# Side-chain swaps in a minibinder for a Xanthomonadaceae nucleotidyltransferase

The target is a nucleotidyltransferase family protein from Xanthomonadaceae.

Target sequence: MTVLNDDWRDFLAALAAHGVDYMLVGGIALGVHGHVRYTKDLDVWFRGSPDNAGRLIAALEAFGVGPISTPPTEFCKPRAMLMLGSEPNAIELLNFADGVEFDDCWIRRVIVPLDDVQVTVIGLEDLRRNKQAVGRLQDLADLEHLE

Starting binder: RLVIFPGVSPETYLEAKALGRAVFNLPDYSFEEVEEAYEEVKDEFEEEYDIDDYEDEEDYYRDLSKFIIKKAIEKRQ

The two are predicted to dock like this:
């Protein structure tokens, strides 16, 4: 059973409370699919639509990041990465994931409980596609553990 | 504080993370101040720290973010 730190848990609860369309990727997603390793980042892939960006802004403000004057359209620019969090842990928000498309992965998403929070996670085959497309040494090693 | 990086490529991803971590940890600093500090330390950091000595590439960029933070603070003094 993966244990989320308090900030990650609060953030994920805020996303859920505001109806944000997202899928966890990266290290937490690996853990959900059976390859548990410690990770220092929470990697969140969000749908890059204006309506979803508006919900994401509201969630971020509820989490304590705001006020945010940045318009929702900035969150929808191609290949946008957003960073927040405290050292040593970061929350990373991306509107893209290499090798896959959000709406295709959304159909195959997995919803699981982590520490009393229901979270949405990229499906196993899509995680494999993502890791293959990124192709760093760690990503290829991760693929070997996912079969 | 929220940092947004558009147009992130595989080649710039970890560098953008280092800069973003620095900006997040300096809420009273402008993005331009932090970016200037980054430009001032990057060559020195690369000369002294070898990414190949790191087991995890992300730790290299976490160390870089610490150098950026230190430089930004020093520049205000």
């Amino acid at each position: 059973m993966t244990v989320l730190n308090d900030d990650w848990r609060d953030f994920l609860a805020a996303l859920a409370a505001h109806g944000v369309d997202y899928m966890l990727v990266g290290g937490i997603a690996l853990g959900v699919h059976g390859h548990v390793r410690y990770t220092k980042d929470l990697d969140v892939w969000f749908r890059g639509s204006p309506d979803n960006a508006g919900r994401l802004i509201a969630a971020l403000e509820a989490f304590g990041v705001g006020p945010i004057s940045t318009p929702p359209t900035e969150f929808c620019k191609p290949r946008a990465m957003l960073m927040l969090g405290s050292e040593p842990n970061a929350i990373e928000l991306l509107n893209f994931a290499d090798g896959v498309e959000f709406d295709d992965c959304w159909i195959r998403r997995v919803i699981v409980p982590l520490d009393d929070v229901q979270v949405t996670v990229i499906g196993l085959e899509d995680l494999r596609r993502n890791k293959q497309a990124v192709g760093r040494l760690q990503d290829l090693a991760d693929l070997e553990h996912l079969e | 504080r929220l940092v947004i990086f558009p147009g992130v490529s595989p080649e710039t991803y970890l560098e953008a993370k280092a800069l973003g971590r620095a900006v997040f940890n300096l809420p009273d600093y402008s993005f331009e101040e932090v970016e200037e500090a980054y430009e001032e330390v990057k060559d020195e950091f690369e000369e002294e720290y070898d990414i190949d000595d790191y087991e995890d590439e992300e730790d290299y960029y976490r160390d870089l973010s610490k150098f950026i933070i230190k430089k930004a603070i020093e520049k205000r003094q």

The structures here are computed rather than measured, so every effect on binding is a prediction too.

## The first helix and the amino terminus

We begin with R21Y and N25Q. The binder's Arg21 forms a salt bridge with the target's Asp41, and Asn25 rests against the target's Glu87. This candidate ranks far lower than the start and has no reliable pose. Tyrosine cannot supply arginine's charge, which may matter, though the swaps are not tested separately.

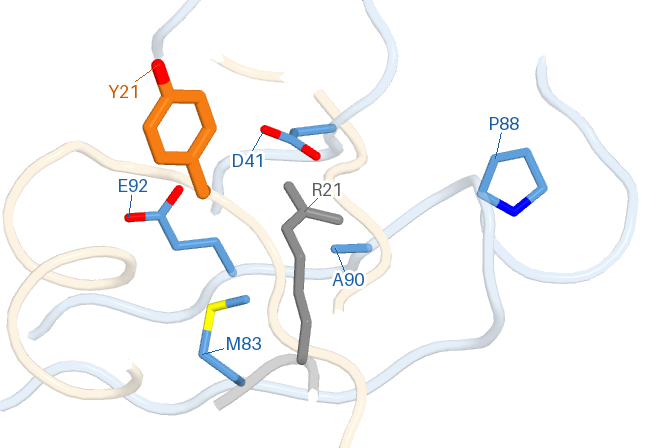
R21Y is overlaid on the starting pose near Asp41 and Glu92, with the old side chain gray, the new one orange and target residues blue. Here and below, any dashes link polar atoms that lie close in one sampled model; some don't hold up in repeat predictions, and the text doesn't count them.

Now take K17T with G20A. The binder's Lys17 pairs with the target's Asp41 and Glu92 and lies against Met81 and Met83, while Gly20 grazes Met83. The predicted effect is strongly negative, and the binder's placement is uncertain. Threonine is short and neutral, so it probably cannot replace a residue that both packs and pairs charges.

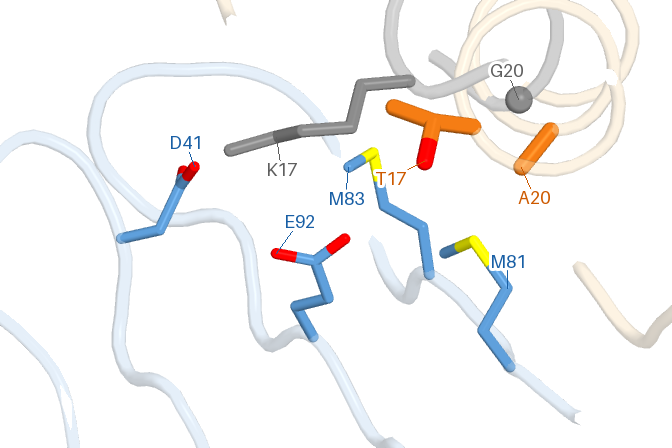
K17T and G20A are shown with the target's Asp41, Met81, Met83 and Glu92.

Next come R1M and Y13N. Arg1 only brushes the target's Met83 and Leu84; Tyr13 presses on its Met81 and hydrogen-bonds to Glu92. The candidate is a poorer predicted binder, without a dependable pose. Losing the ring and its far-reaching hydroxyl is a plausible cause.

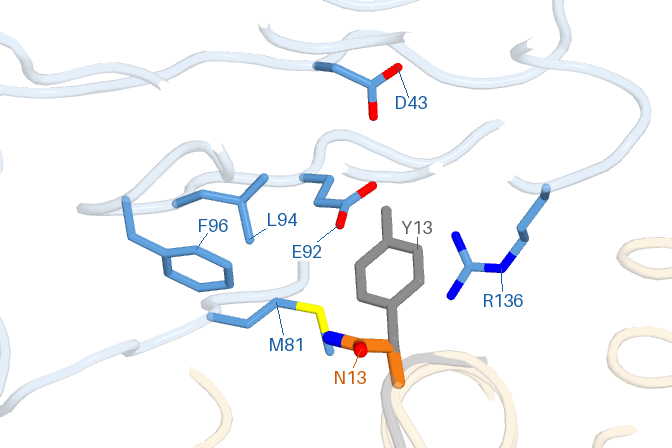
Y13N is overlaid on the starting pose near the target's Met81, Glu92 and Phe96.

R1I changes the same lightly engaged arginine, and P10E replaces a proline whose backbone hydrogen-bonds to the target's Arg136. Together they are predicted to be very damaging. No trustworthy pose emerges to explain why, although proline's rigidity may help organize the helix. The starting design remains the incumbent.

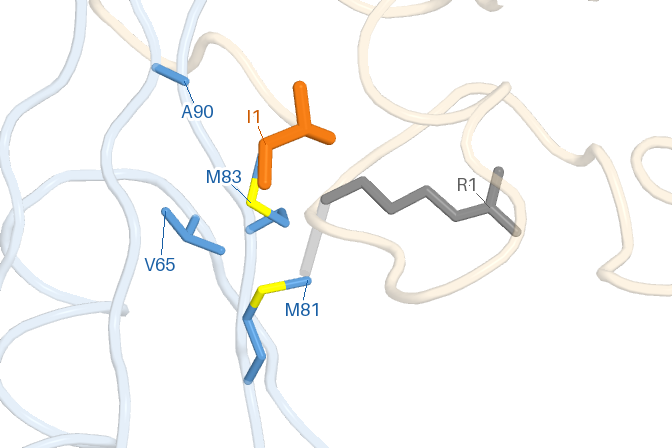
R1I is overlaid on the starting pose beside the target's Val65 and Met83.

## The loop, the two helices and the strand edge

Consider V8I with E58F. Val8, in the loop after the binder's strand, makes backbone hydrogen bonds to the target's Arg79 and touches Phe96. Glu58, in the third helix, sits near the target's similarly charged Asp41. This candidate ranks higher and becomes the incumbent. Ile8 keeps valine's contacts and adds the target's Met81, while Phe58 lies against its Lys40 and Glu87. Extra packing or relief of repulsion could each contribute.

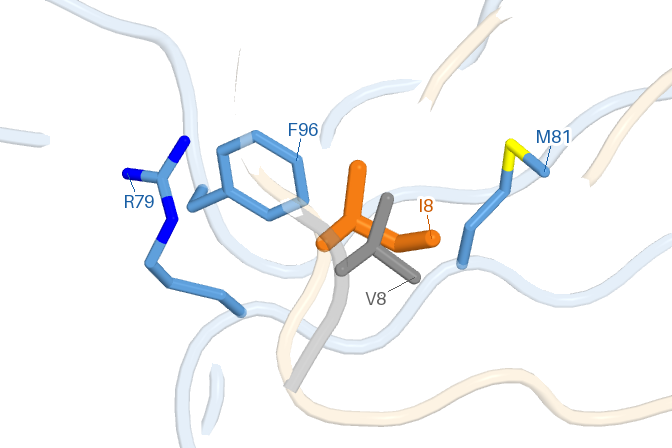
V8I is shown among the target's Arg79, Met81 and Phe96.

I8V and E57D follow. Ile8 touches the target's Met81 and Phe96; Glu57 pairs with its Arg136 and rests on Gln138, near Asp139. We expect a weaker binder from this pair. Val8 loses Met81, and Asp57 keeps the salt bridge but loses Gln138, so shorter reach at either position may be responsible.

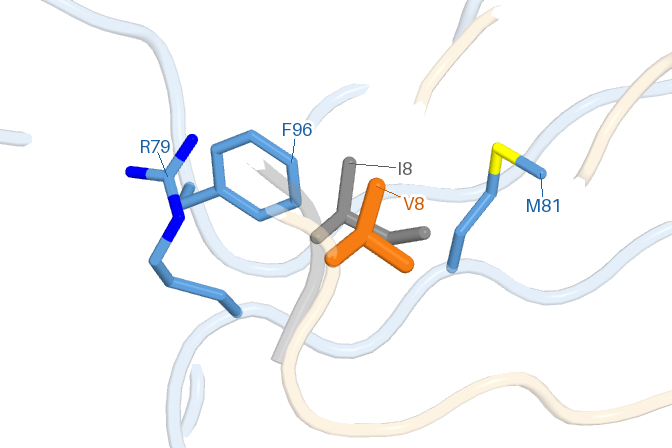
I8V is shown with the target's Arg79, Met81 and Phe96.

We turn to F24L and F58D. Phe24, on the first helix, covers the target from Met83 through Ser86, and Phe58 contacts its Lys40 and Glu87. The pair is predicted to be advantageous, and both swaps carry forward. Leu24 retains only Met83 and Leu84, and Asp58 has no lasting contact. The binder's Arg62, however, gains a salt bridge to the target's Glu87, perhaps using room that Phe58 vacates.

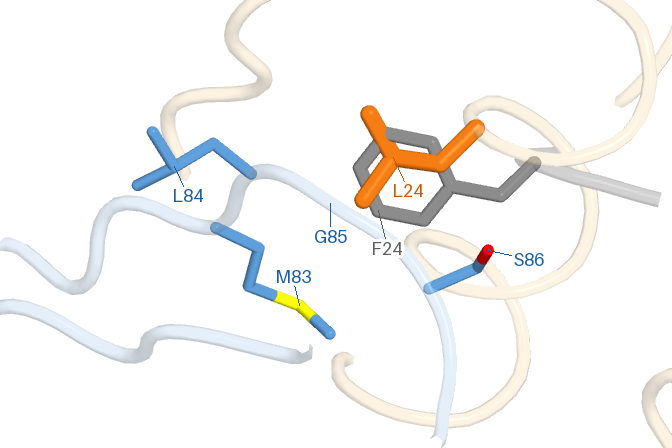
F24L is shown along the target's Met83, Leu84, Gly85 and Ser86.

Another candidate combines L2I, F5L and R62F. Leu2 nestles against the target's Phe75, Leu82 and Leu84. Phe5, on the binder's strand, pairs its backbone with the target's Met81 and covers Met81 and Met83. Arg62 lies against the target's Lys40 and bridges to Glu87. The result ranks much lower. Ile2 trades Leu84 for Val65, Leu5 loses Met83, and Phe62 touches Glu87 without the charge pairing. Any of these could outweigh the salt bridges gained elsewhere.

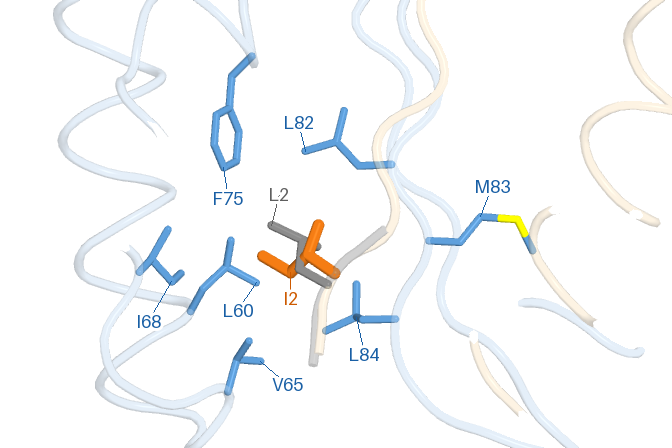
L2I is shown among the target's Val65, Phe75, Leu82 and Leu84.

What about G7A, K17P and R62Y? Gly7 makes backbone hydrogen bonds with the target's Pro78 and Arg79, Lys17 pairs with its Asp41 and Glu92, and Arg62 with its Glu87. This is a far poorer predicted binder, with no convincing pose. Two positive charges disappear, and proline probably disrupts the helix, but we cannot apportion the loss.

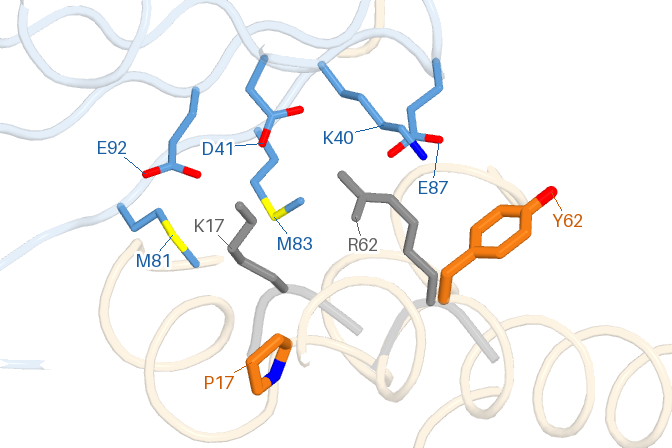
K17P and R62Y are overlaid on the incumbent's pose near the target's Lys40, Asp41, Glu87 and Glu92.

Now we have G7N, I8V and A16L. Gly7 bonds to the target's backbone at Pro78 and Arg79, Ile8 contacts its Met81 and Phe96, and Ala16 skims its Met81 and Met83. The predicted effect is positive, giving us a new incumbent with all three swaps. Asn7 preserves the backbone bonds, Val8 now reaches Met81 too, and Leu16 remains peripheral. The binder's Arg21 also regains its bridge to the target's Asp41. Asparagine might stabilize the turn, or leucine the helix, but the contacts single out neither.

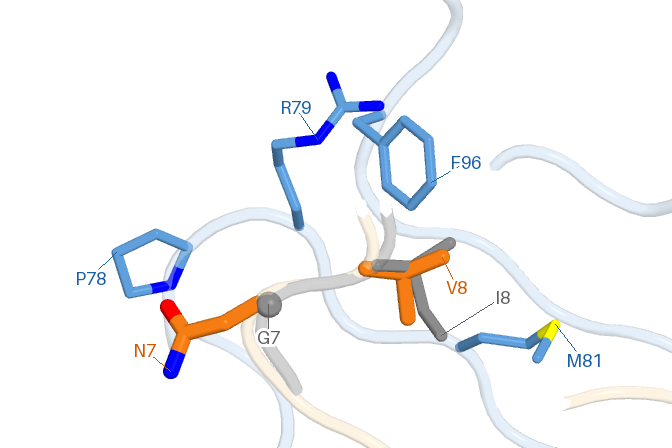
I8V and G7N are shown beside the target's Pro78, Arg79, Met81 and Phe96.

F5W and G20K change residues facing the target's methionines: Phe5 lies on Met81, and Gly20 just reaches Met83. The candidate is expected to be a much weaker binder, and its pose is unresolved. Both replacements are larger, so crowding is a reasonable guess.

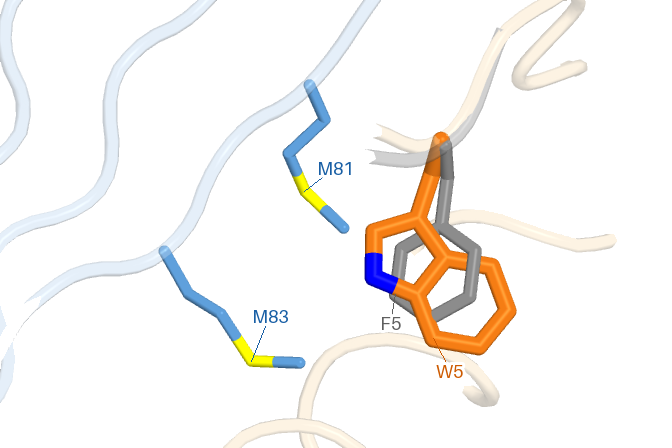
F5W is shown with the target's Met81 and Met83.

## The methionine surface and its surroundings

Take N7D with L24N. Asn7 bonds through its backbone to the target's Pro78 and Arg79, and Leu24 sits on its Met83 and Leu84. This candidate ranks lower. Asp7 keeps the backbone bonds, while Asn24 exchanges nonpolar packing for hydrogen bonds to the target's backbone at Met83 and Gly85. Those may not repay the cost of stripping water from an amide.

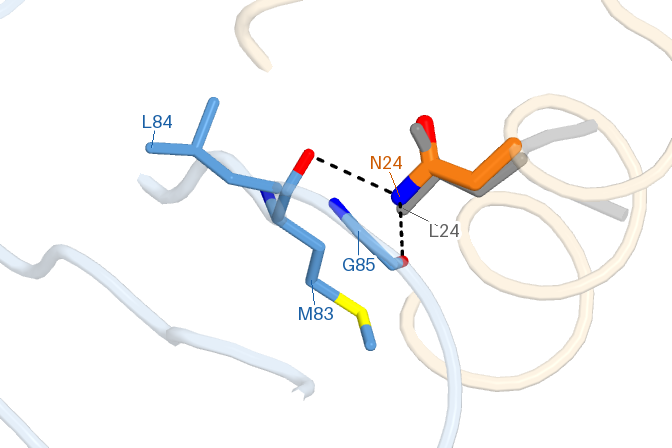
L24N is shown beside the target's Met83, Leu84 and Gly85.

K17R, L24N and D63E come next. Lys17 engages the target's Asp41, Glu92 and both methionines, Leu24 its Met83 and Leu84, and Asp63 has no regular partner. The combination is predicted to be damaging. Arg17 reproduces lysine's contacts, Glu63 stays unengaged, and Asn24 again bonds to the target's backbone. Position 24 is therefore the likeliest source.

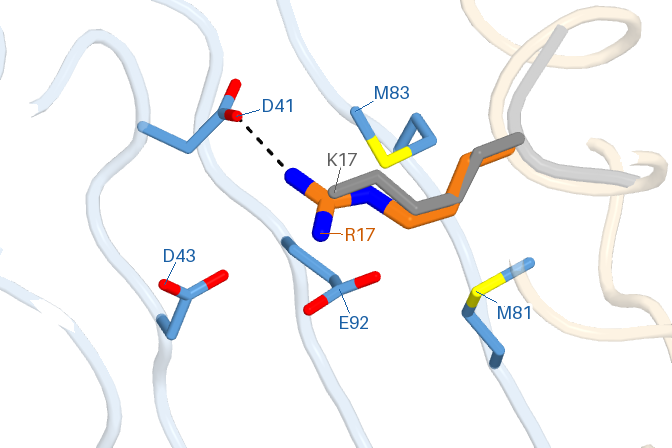
K17R is shown among the target's Asp41, Met81, Met83 and Glu92.

Then N7G accompanies L24N, changing the loop residue at the target's Pro78 and Arg79 and the leucine on its Met83 and Leu84. Here we get a poorer predicted binder. Gly7 maintains the backbone bonds, and Asn24 makes the same polar contacts as before. Although never tested alone, L24N recurs in lower-ranking candidates, suggesting that this patch prefers a nonpolar partner.

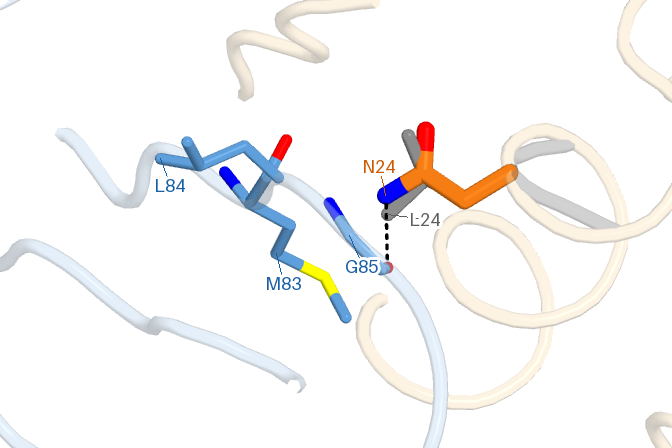
L24N is shown with the target's Met83, Leu84 and Gly85.

## The hydrophobic patch, the turn and Arg136

Consider R1K, L2T and E57Y. Arg1 grazes the target's Val65, Met83 and Leu84, Leu2 fits against its Phe75, Leu82 and Leu84, and Glu57 hardly meets its Arg136. The predicted effect is negative. Lys1 stays marginal, Thr2 retains only Leu82, and Tyr57 settles against the target's Arg136 and Gln138. That new packing apparently fails to offset a smaller, more polar residue on the hydrophobic patch.

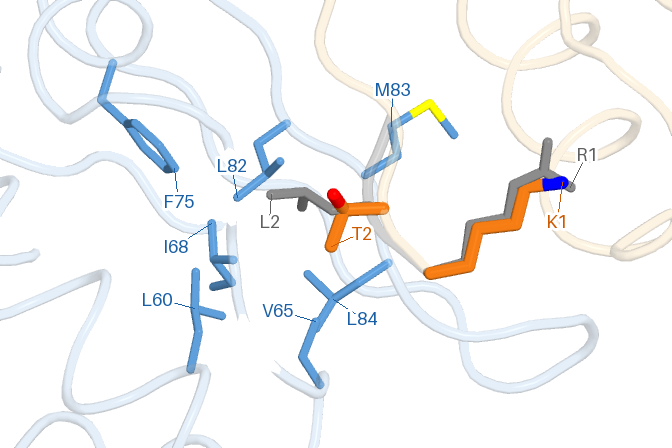
L2T and R1K are shown near the target's Val65, Phe75, Leu82 and Leu84.

N7A and L14I alter the asparagine bonded to the target's Pro78 and Arg79 and the first-helix leucine resting on its Arg136. The candidate ranks far lower. Ala7 keeps the backbone bonds, but Ile14 loses steady contact. The binder's Pro6, Val8 and Tyr13 also lose touch with the target's Lys77, Met81 and Arg136, respectively. Alanine may strain the turn, or isoleucine's branching may disturb the helix.

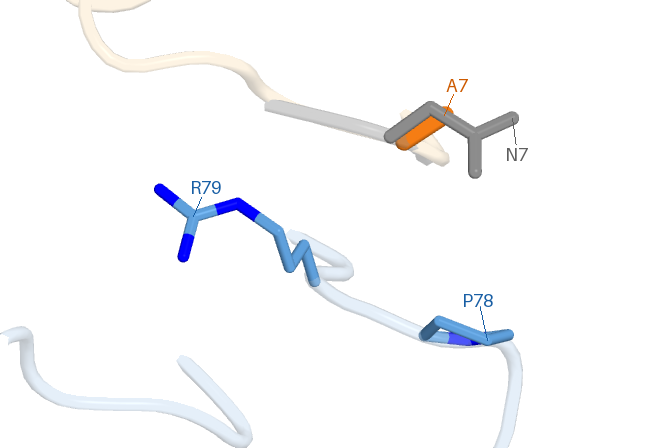
N7A is shown beside the target's Pro78 and Arg79.

## What this target asks of a binder

The best design overall is the incumbent established by G7N, I8V and A16L. It differs from the start by G7N, A16L, F24L and E58D, ranks far higher, and has a confidently predicted interface.

Final binder: RLVIFPNVSPETYLELKALGRAVLNLPDYSFEEVEEAYEEVKDEFEEEYDIDDYEDEDDYYRDLSKFIIKKAIEKRQ

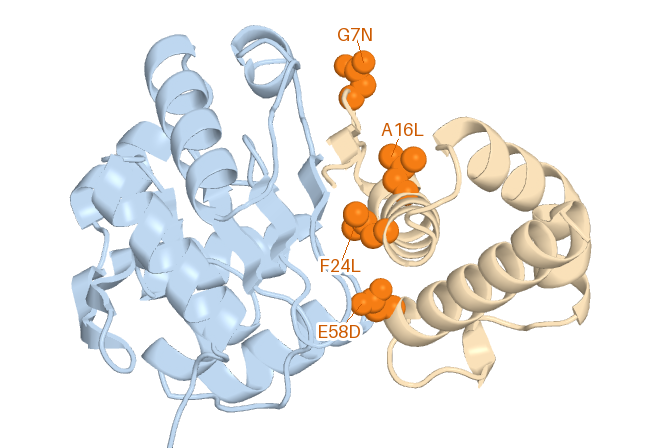
The final complex has the target in pale blue, the binder in pale orange and the changed side chains as orange spheres.

The predictions favor a binder whose backbone pairs with the target's exposed strand edge: Val3 with Met83, Phe5 with Met81, and Asn7 and Val8 with the loop at Pro78 and Arg79. Nonpolar side chains surround that pairing. The binder's Leu2 and Ile4 cover the target's Phe75 and Leu82, Phe5 covers Met81, valine or isoleucine at position 8 meets Phe96, and Leu24 rests on Met83 and Leu84.

They also favor long positive side chains at binder positions 17, 21 and 62, facing the target's Asp41, Glu92 and Glu87. The binder's Tyr13 offers a ring to the target's Met81 and a hydroxyl to Glu92, while Leu14 rests on the target's Arg136.

Because every candidate combines swaps, the cautions are provisional. The predictions argue against removing those positive charges, putting polar residues at positions 2 or 24, shrinking Tyr13, resizing Phe5, enlarging Gly20 or placing alanine at position 7.